# Tuning a nanobody against a La-type domain

The target is the HTH La-type RNA-binding domain-containing protein from Emiliania huxleyi.

Target sequence: MAEAASDSSLAPPAELVSQLGFYFSDSNLRRDRFLIRLTGADGTGAVPIETLATFNRVAAHTQDVGVIVAALRQAPGLVVSDDEQSVRRVSPLP

Starting nanobody, numbered sequentially rather than by an antibody scheme: QVQLQESGGGLVQAGGSLRLSCAASGRTSNIVIWGWFRQAPGKEREFVATVVVSVDIIVYADFVKGRFTLSRDNAKNMVYLQMNSLKPEDTAVYYCGAVTRVLRGGRRSVEFYWGQGTQVTVSS

Modelled complex:
């Protein structure tokens, strides 16, 4: 195990932060048939973080859910739940 | 930690129906996503229908267009795919797939499992 990739206190890969932010972006989310089913039409429903781990572009970075949580916390406009099980948009889709 | 076994494939005429079954065994309480994927010759494996277990939301690929229905029997650890109005382009090997939560070195992680696949052939 690479030590740099194992600790949620370490900076997550910048590309992962960007990818996660993109999934929930105004332009992408309204066209993502899978994610929109989870968030609902206005985009504010909570998405299980373990579901995001199944996405190919996320899995290419890591299968460590703690790293995904750390990346979500750095992505603007997203809120990770207190129990670290889900994430949602702060604002509805325009 | 999870084993998946598909059944129910076969040869059917266009417009016909088939029901696929997938039995899961092992540490099935850890499954977070469970469902069906397919792969036609010369093509990449593609998502067909899955359930996101924690929220009990079923998601279908666009090409399904209401023709397929995913269902579960939690007591038997089974997931099913009812396939109606089958078309020749539905011909593929259908795989049951699951993603589980696991711990690796004490850290939350996920792991992917696939069944052996079941052939579905739709003749015109």
């Amino acid at each position: 195990m690479a030590e740099a990739a194992s600790d949620s206190s370490l900076a997550p890969p910048a590309e992962l932060v960007s990818q996660l932010g993109f999934y929930f972006s105004d332009s992408n989310l309204r066209r993502d048939r899978f994610l929109i089913r989870l968030t609902g039409a206005d985009g504010t429903g909570a998405v299980p973080i373990e579901t995001l781990a199944t996405f190919n572009r996320v899995a290419a970075h890591t299968q460590d859910v703690g790293v995904i949580v750390a990346a979500l916390r750095q992505a603007p406009g997203l809120v990770v739940s207190d129990d670290e099980q889900s994430v949602r948009r702060v604002s509805p889709l325009p | 930690q999870v084993q998946l076994q598909e059944s129910g494939g076969g040869l059917v005429q266009a417009g016909g129906s088939l029901r696929l079954s997938c039995a899961a065994s092992g540490r099935t309480s850890n499954i977070v996503i469970w469902g069906w994927f397919r792969q036609a010759p010369g093509k990449e494996r593609e998502f067909v229908a899955t359930v996101v277990v924690s929220v009990d939301i079923i998601v279908y690929a666009d090409f399904v267009k209401g023709r397929f229905t995913l269902s579960r029997d939690n007591a038997k650890n089974m997931v099913y795919l009812q396939m109606n109005s089958l078309k020749p382009e539905d011909t593929a090997v259908y795989y049951c797939g699951a993603v589980t939560r696991v711990l690796r070195g004490g850290r939350r992680s996920v792991e992917f499992y696939w069944g052996q696949g079941t052939q579905v052939t739709v003749s015109s």

All structures and binding outcomes here are computer predictions, not measurements.

## 1. R108T

The starting design is our first reference. In its CDR3, R108 lies against target V65, shares a backbone hydrogen bond with it, and hydrogen-bonds to the backbone of target E84. Does R108T improve or worsen binding?

Result: It greatly worsens predicted binding. T108 keeps both interactions with V65 but loses the bond to E84. Threonine is probably too short to bridge that gap.

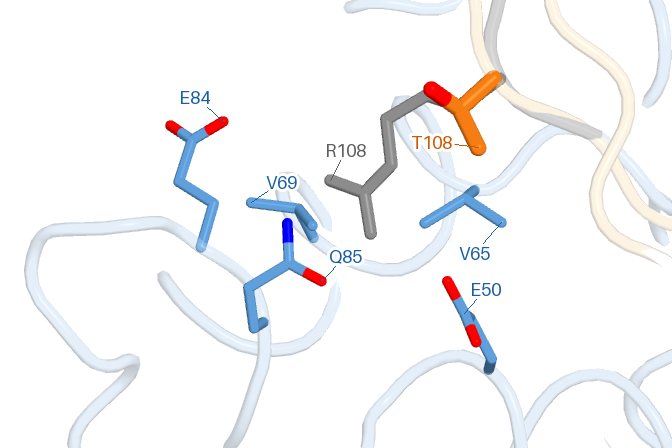
R108T near target V65 and E84, with the old side chain gray, the new one orange and target residues blue. Dashes in these pictures mark polar contacts in a single prediction; the description keeps to bonds found in a majority of the models.

## 2. V59Y

V59, in the binder's CDR2, rests against target helix residues F34 and R37. Does V59Y raise, lower or preserve binding?

Result: It sharply lowers predicted binding. The variant cannot be placed reliably on the target, so its contacts are unknown. A tyrosine ring may need more room than this spot offers.

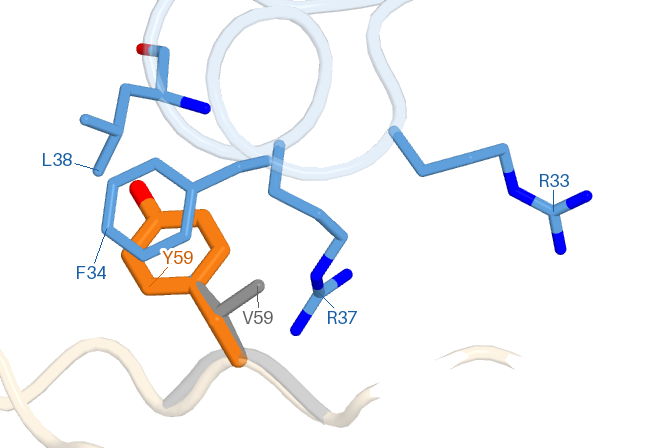
V59Y overlaid on the reference pose, near target F34 and R37.

## 3. F112E

The ring of F112, in CDR3, meets target T54 and Q63. Would F112E weaken or strengthen the binder's grip?

Result: It weakens the predicted grip severely, and no dependable pose emerges. Glutamate replaces a broad nonpolar face with a charge, which is probably costly to shield from water here.

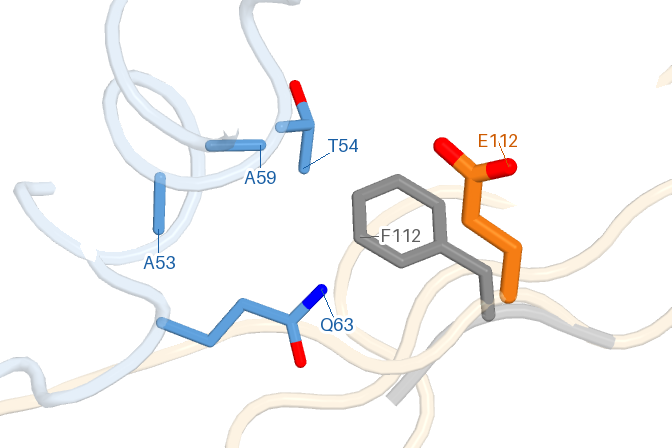
F112E overlaid on the reference pose, near target T54 and Q63.

## 4. F112S

This variant puts a small, uncharged serine where binder F112 touches target T54 and Q63. Can you tell whether F112S improves or worsens binding?

Result: Predicted binding is far worse. S112 finds no lasting contact and the binder shifts. Binder R101 stops packing against target E50, while binder V110 loses its packing and backbone bond with target Q63. Since a neutral replacement also fails, the ring itself seems to brace the loop.

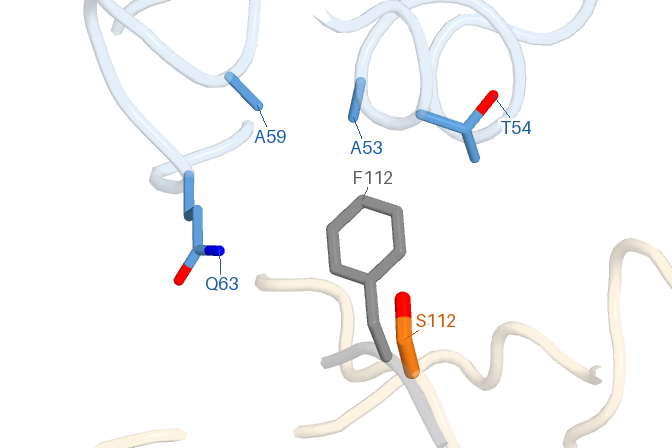
F112S beside target A53, T54, A59 and Q63.

## 5. R101K and R108K

In CDR3, R101 lies against target E50 and forms a salt bridge with it, while R108 engages target V65 and E84. Does changing both arginines to lysine raise, lower or preserve binding?

Result: It lowers predicted binding by a wide margin. K101 still touches E50 but loses the salt bridge, and K108 holds V65 but loses the bond to E84. Positive charge alone seems unable to replace arginine's reach and hydrogen bonding, though the loss cannot be assigned to either substitution.

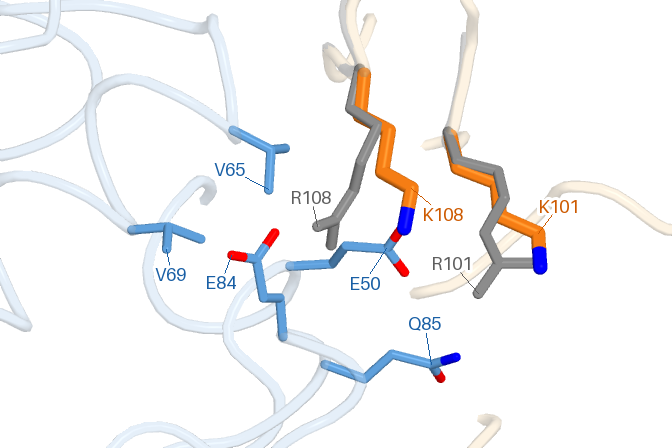
R101K and R108K with target E50, V65 and E84.

## 6. V110N

V110, in CDR3, nestles against target A53 and Q63, and its backbone hydrogen-bonds to that of Q63. Does V110N weaken or strengthen the grip?

Result: The modelled grip is much weaker, with no trustworthy placement of the binder. Asparagine is near valine in size, so its polar amide is the likelier problem beside the methyl group of A53.

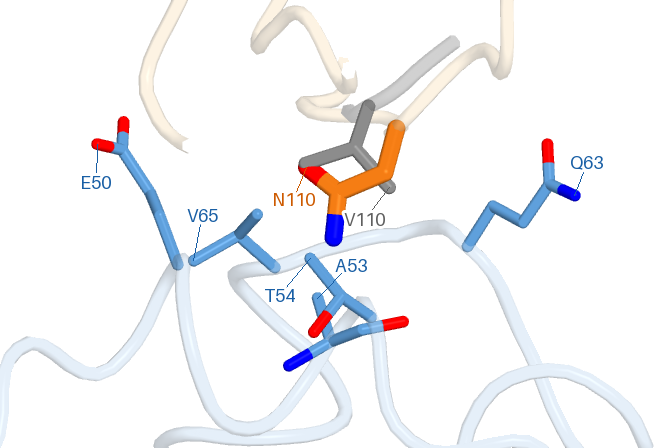
V110N overlaid on the reference pose, near target A53 and Q63.

## 7. V110Q

Glutamine offers a longer, more flexible side chain where binder V110 meets target A53 and Q63. Will V110Q improve or worsen binding?

Result: It worsens computed binding greatly, and the pose is again uncertain. Extra reach apparently does not make an amide a good replacement for a nonpolar side chain here.

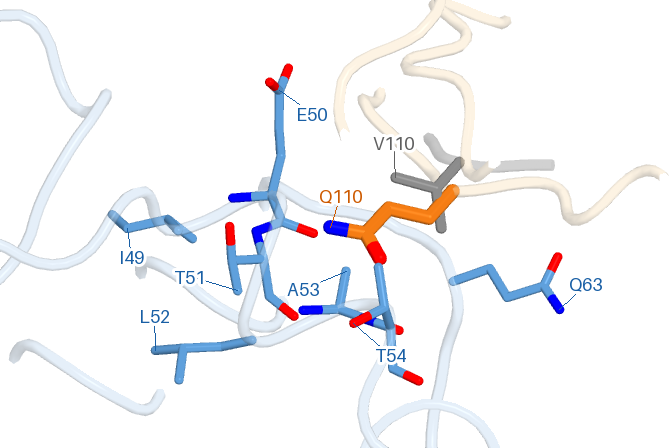
V110Q overlaid on the reference pose, near target E50, A53, T54 and Q63.

## 8. V59W and V110Q

Binder V59 contacts target F34 and R37, and binder V110 contacts target A53 and Q63. Would V59W together with V110Q raise, lower or preserve binding?

Result: The pair lowers predicted binding steeply and leaves no reliable pose. V110Q already does great harm alone, so this variant says little about tryptophan at position 59, except that it provides no rescue.

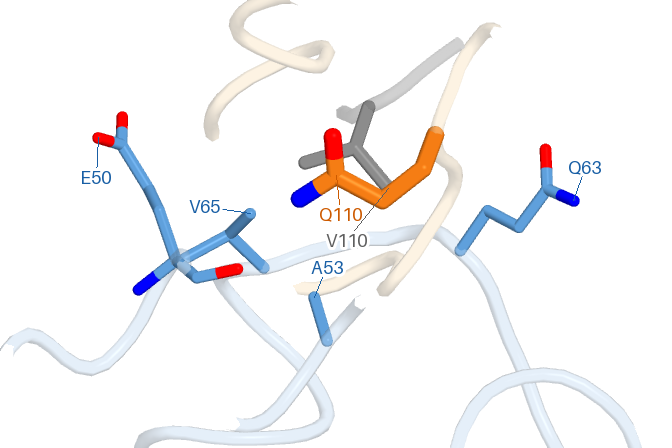
V110Q from the double variant, overlaid on the reference pose near target A53 and Q63.

## 9. S109L

S109, in CDR3, makes a hydrogen bond to the backbone of target Q63. Do you expect S109L to weaken or strengthen the grip?

Result: It strengthens the predicted grip, and this variant becomes the reference. L109 gives up the hydrogen bond and leans against target D64. Leucine's larger contact surface probably outweighs a bond for which water can compete. Even a charged residue such as aspartate has carbon atoms to pack against.

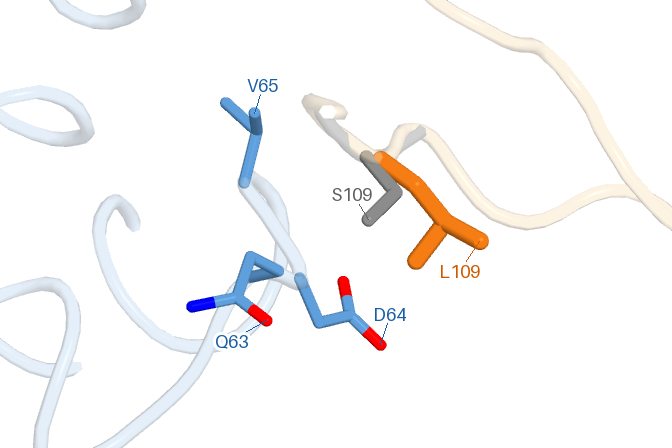
S109L beside target Q63, D64 and V65.

## 10. V110Y

In the new reference, binder V110 touches target E50 as well as A53 and Q63, and retains its backbone bond to Q63. Does V110Y improve or worsen binding?

Result: It makes predicted binding much worse, and the model settles on no convincing arrangement. Tyrosine is plausibly too bulky for a position so close to the target helix.

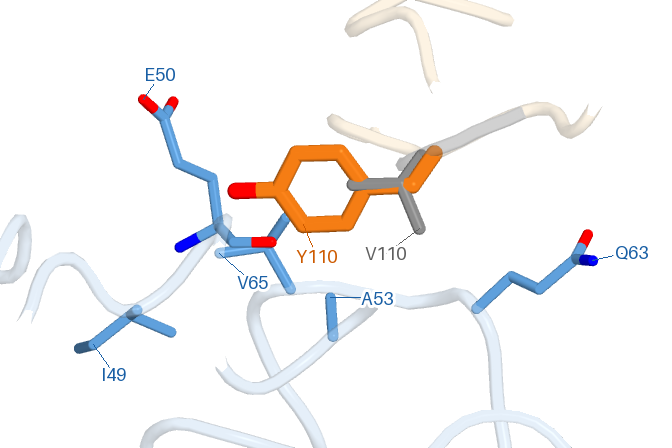
V110Y with target E50, A53 and Q63.

## 11. L109F and F112D

Binder L109 sits against target D64, and binder F112 against target T54 and Q63. Do L109F and F112D together raise, lower or preserve binding?

Result: They lower expected binding drastically, with no pose firm enough to interpret. F112D is a reasonable suspect given the earlier losses of this ring, but the effect of L109F is not separated from it.

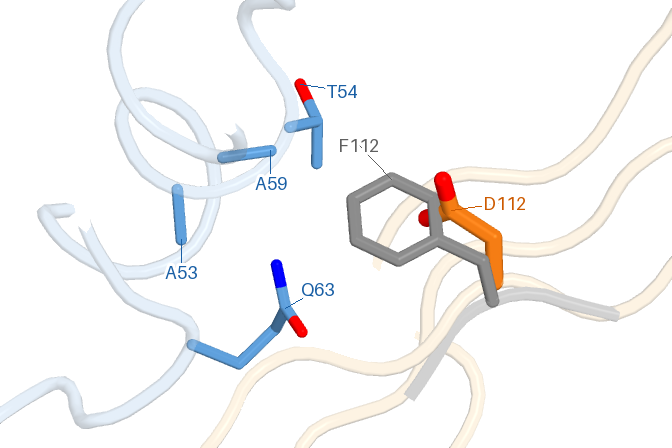
F112D from the double variant, overlaid on the reference pose near target T54 and Q63.

## 12. I58T and V110I

I58, in CDR2, hydrogen-bonds through its backbone to target R37. Binder V110 touches target E50, A53 and Q63, with a backbone bond to the last. Would I58T plus V110I weaken or strengthen the grip?

Result: The pair strengthens the modelled grip, and both substitutions join S109L in the reference. T58 keeps the bond to R37. I110 keeps the interactions with A53 and Q63, though not E50, and binder R108 gains a hydrogen bond to target Q85. Isoleucine may fill its site better while staying branched and nonpolar, but neither substitution is tested alone.

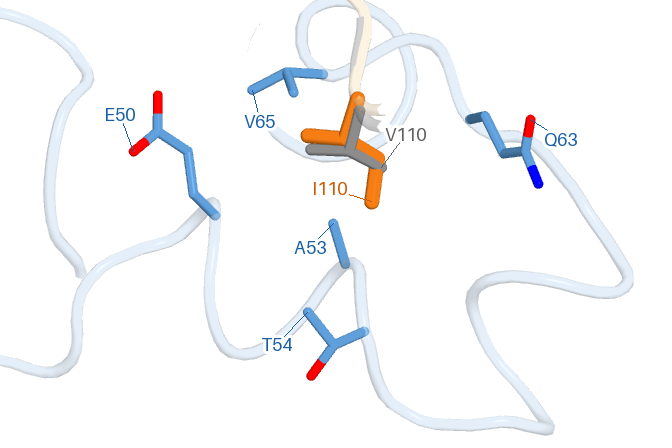
V110I among target E50, A53, T54 and Q63.

## 13. F112L

Binder F112 now lies against target T54 and A59. Can you tell whether F112L, which keeps the position nonpolar, improves or worsens binding?

Result: It worsens predicted binding, though the drop is milder than for the earlier substitutions here. L112 makes no persistent contact with the target. Hydrophobicity may help, but the reach and flat face of the ring seem to matter too.

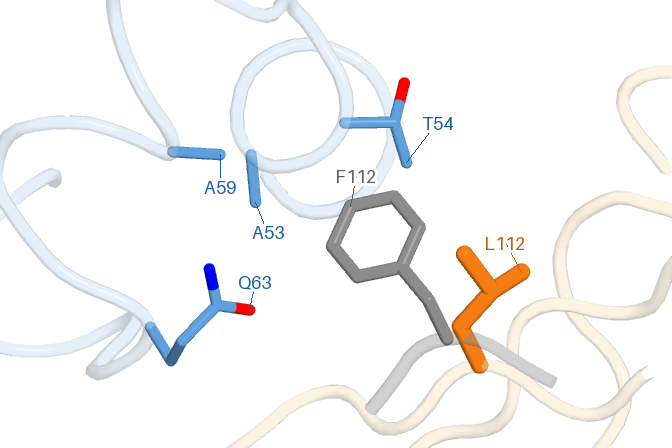
F112L near target T54 and A59.

## 14. I110P

Binder I110 contacts target A53 and Q63 and pairs its backbone with that of Q63. Does I110P raise, lower or preserve binding?

Result: It lowers computed binding greatly, and the binder's position becomes uncertain. Proline lacks a backbone NH and restricts the chain's shape, so it may disrupt the pairing or distort CDR3.

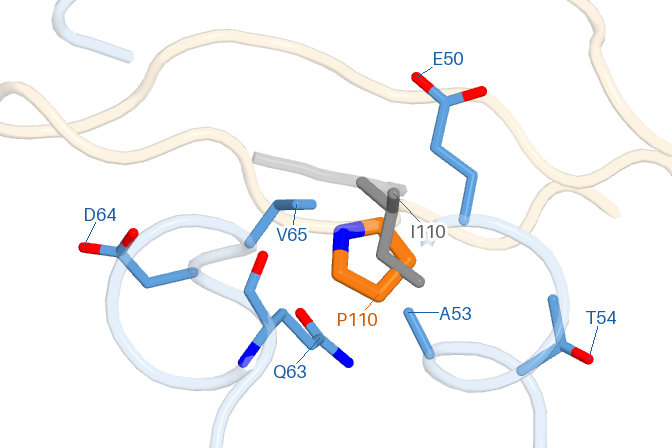
I110P overlaid on the reference pose, near target A53 and Q63.

## 15. R101W

Binder R101 runs alongside target E50 and forms a salt bridge with it. Will R101W weaken or strengthen the grip?

Result: The predicted grip is far weaker, and no credible pose is found. Tryptophan cannot pair its charge with glutamate as arginine does, because it is neutral, and its rigid rings may also fit poorly.

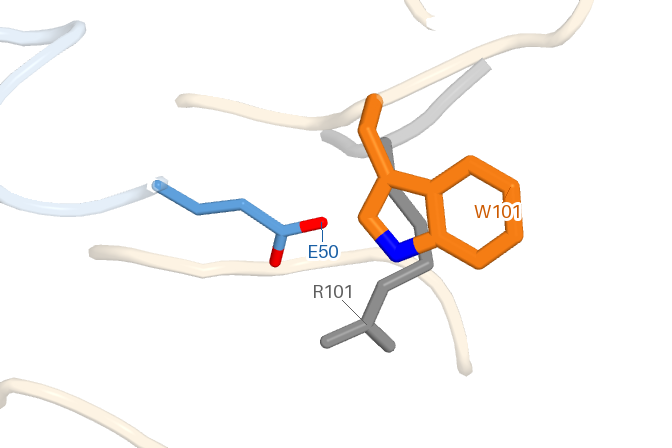
R101W beside target E50.

## 16. V32T

V32, in the binder's CDR1, also touches target E50. Does V32T, which exchanges a methyl group for a hydroxyl, improve or worsen binding?

Result: Neither; the prediction looks neutral, and the reference keeps valine. T32 only grazes E50. This contact probably contributes little, or threonine's similar shape is enough to stand in.

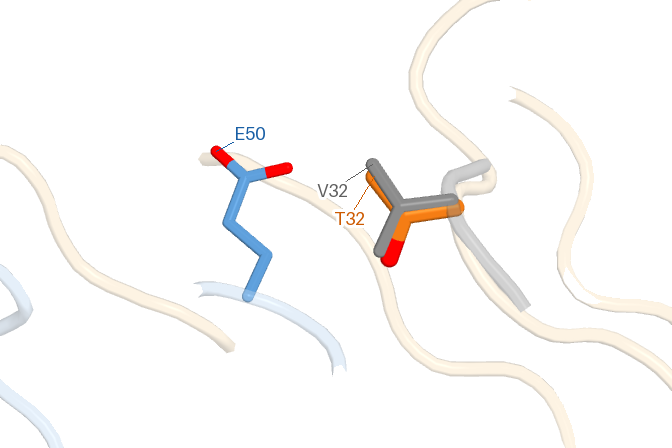
V32T beside target E50.

## 17. I33M

Next along CDR1, I33 rests on target helix residues T51 and T54. Would I33M raise, lower or preserve binding?

Result: It raises predicted binding, and I33M is carried into the reference. M33 touches the same threonines. Elsewhere, binder T50 gains contact with target F34, and binder I110 with target E50. Flexible, unbranched methionine may let the surrounding loops settle more closely onto the target.

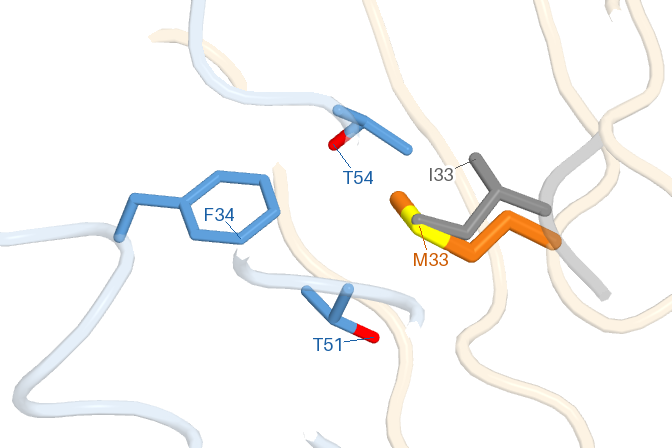
I33M with target F34, T51 and T54.

## 18. I57W

I57, in CDR2, fits against target R37 and L38. Does I57W weaken or strengthen the grip?

Result: It greatly weakens the expected grip. W57 touches R37 but loses L38. Binder T50 parts from target F34, and binder I110 exchanges target E50 and T54 for Q63. The large ring seems to disturb the fit well beyond its own site.

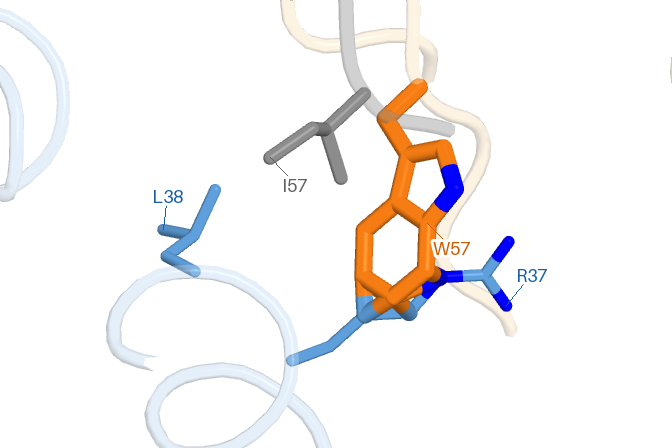
I57W beside target R37 and L38.

## 19. I57S

Serine brings a much smaller side chain to where binder I57 meets target R37 and L38. Does I57S improve or worsen binding?

Result: It worsens predicted binding severely. S57 holds no stable contact, the binder moves on the target, and binder T50 loses target F34. Taken with I57W, this suggests that the position needs a nonpolar side chain of moderate size.

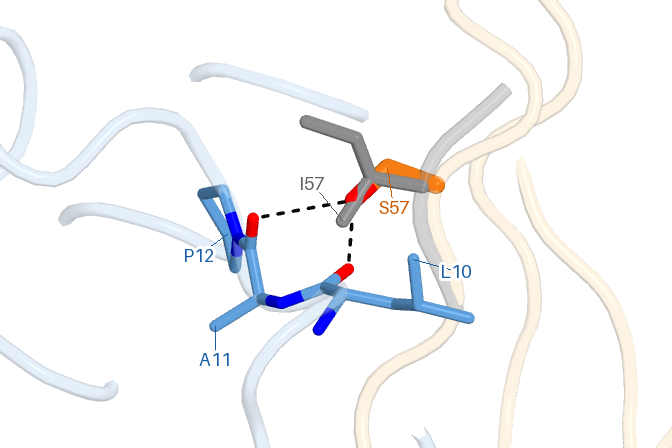
I57S with the reference binder overlaid on the new pose, near target L10, A11 and P12.

## What this target wants from a binder

The best design is the variant from step 17, carrying I33M, I58T, S109L and V110I. Its interface is modelled with confidence, and its predicted binding is far better than that of the starting nanobody.

Final sequence: QVQLQESGGGLVQAGGSLRLSCAASGRTSNIVMWGWFRQAPGKEREFVATVVVSVDITVYADFVKGRFTLSRDNAKNMVYLQMNSLKPEDTAVYYCGAVTRVLRGGRRLIEFYWGQGTQVTVSS

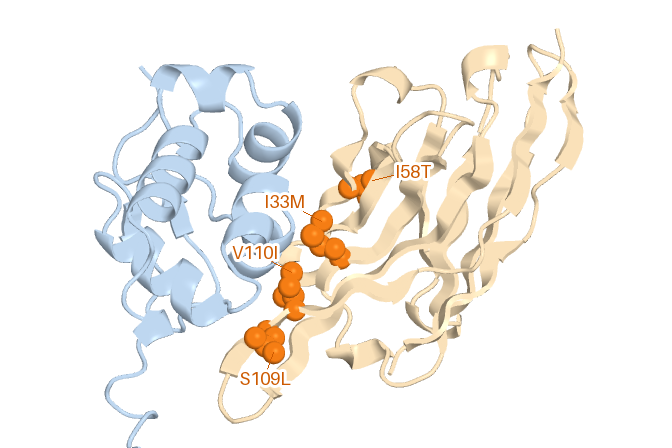
The final complex, with the target pale blue, the binder pale orange and the side chains changed from the start as orange spheres.

The predictions favor closely fitted nonpolar side chains on two helical patches. Target F34, R37 and L38 are covered by binder F47, T50, V52, I57 and V59, with the compact, branched residues at 57 and 59 preferred over the replacements tried. The patch from target E50 to T54 meets binder M33, V99, I110 and F112. Here the favored choices are flexible methionine at 33, isoleucine or valine at 110, and an aromatic ring at 112. Nearby, leucine at binder position 109 does better than serine.

Around this packing, the predictions favor keeping arginine at binder positions 101 and 108. Both form salt bridges with target E50 in the final model, and R108 also bonds to target V65, E84 and Q85. Binder D62 pairs with target R33 and binder R107 with target D64, though no variant tests those links. Threonine appears tolerated at binder position 32, and at 58, which engages the target through its backbone.

The changes to avoid in the binder, according to these predictions, are large rings at 57, 59, 101 or 110, polar side chains at 57, 110 or 112, and proline at 110. Shortening R108 to threonine, or exchanging both R101 and R108 for lysine, is also strongly disfavored.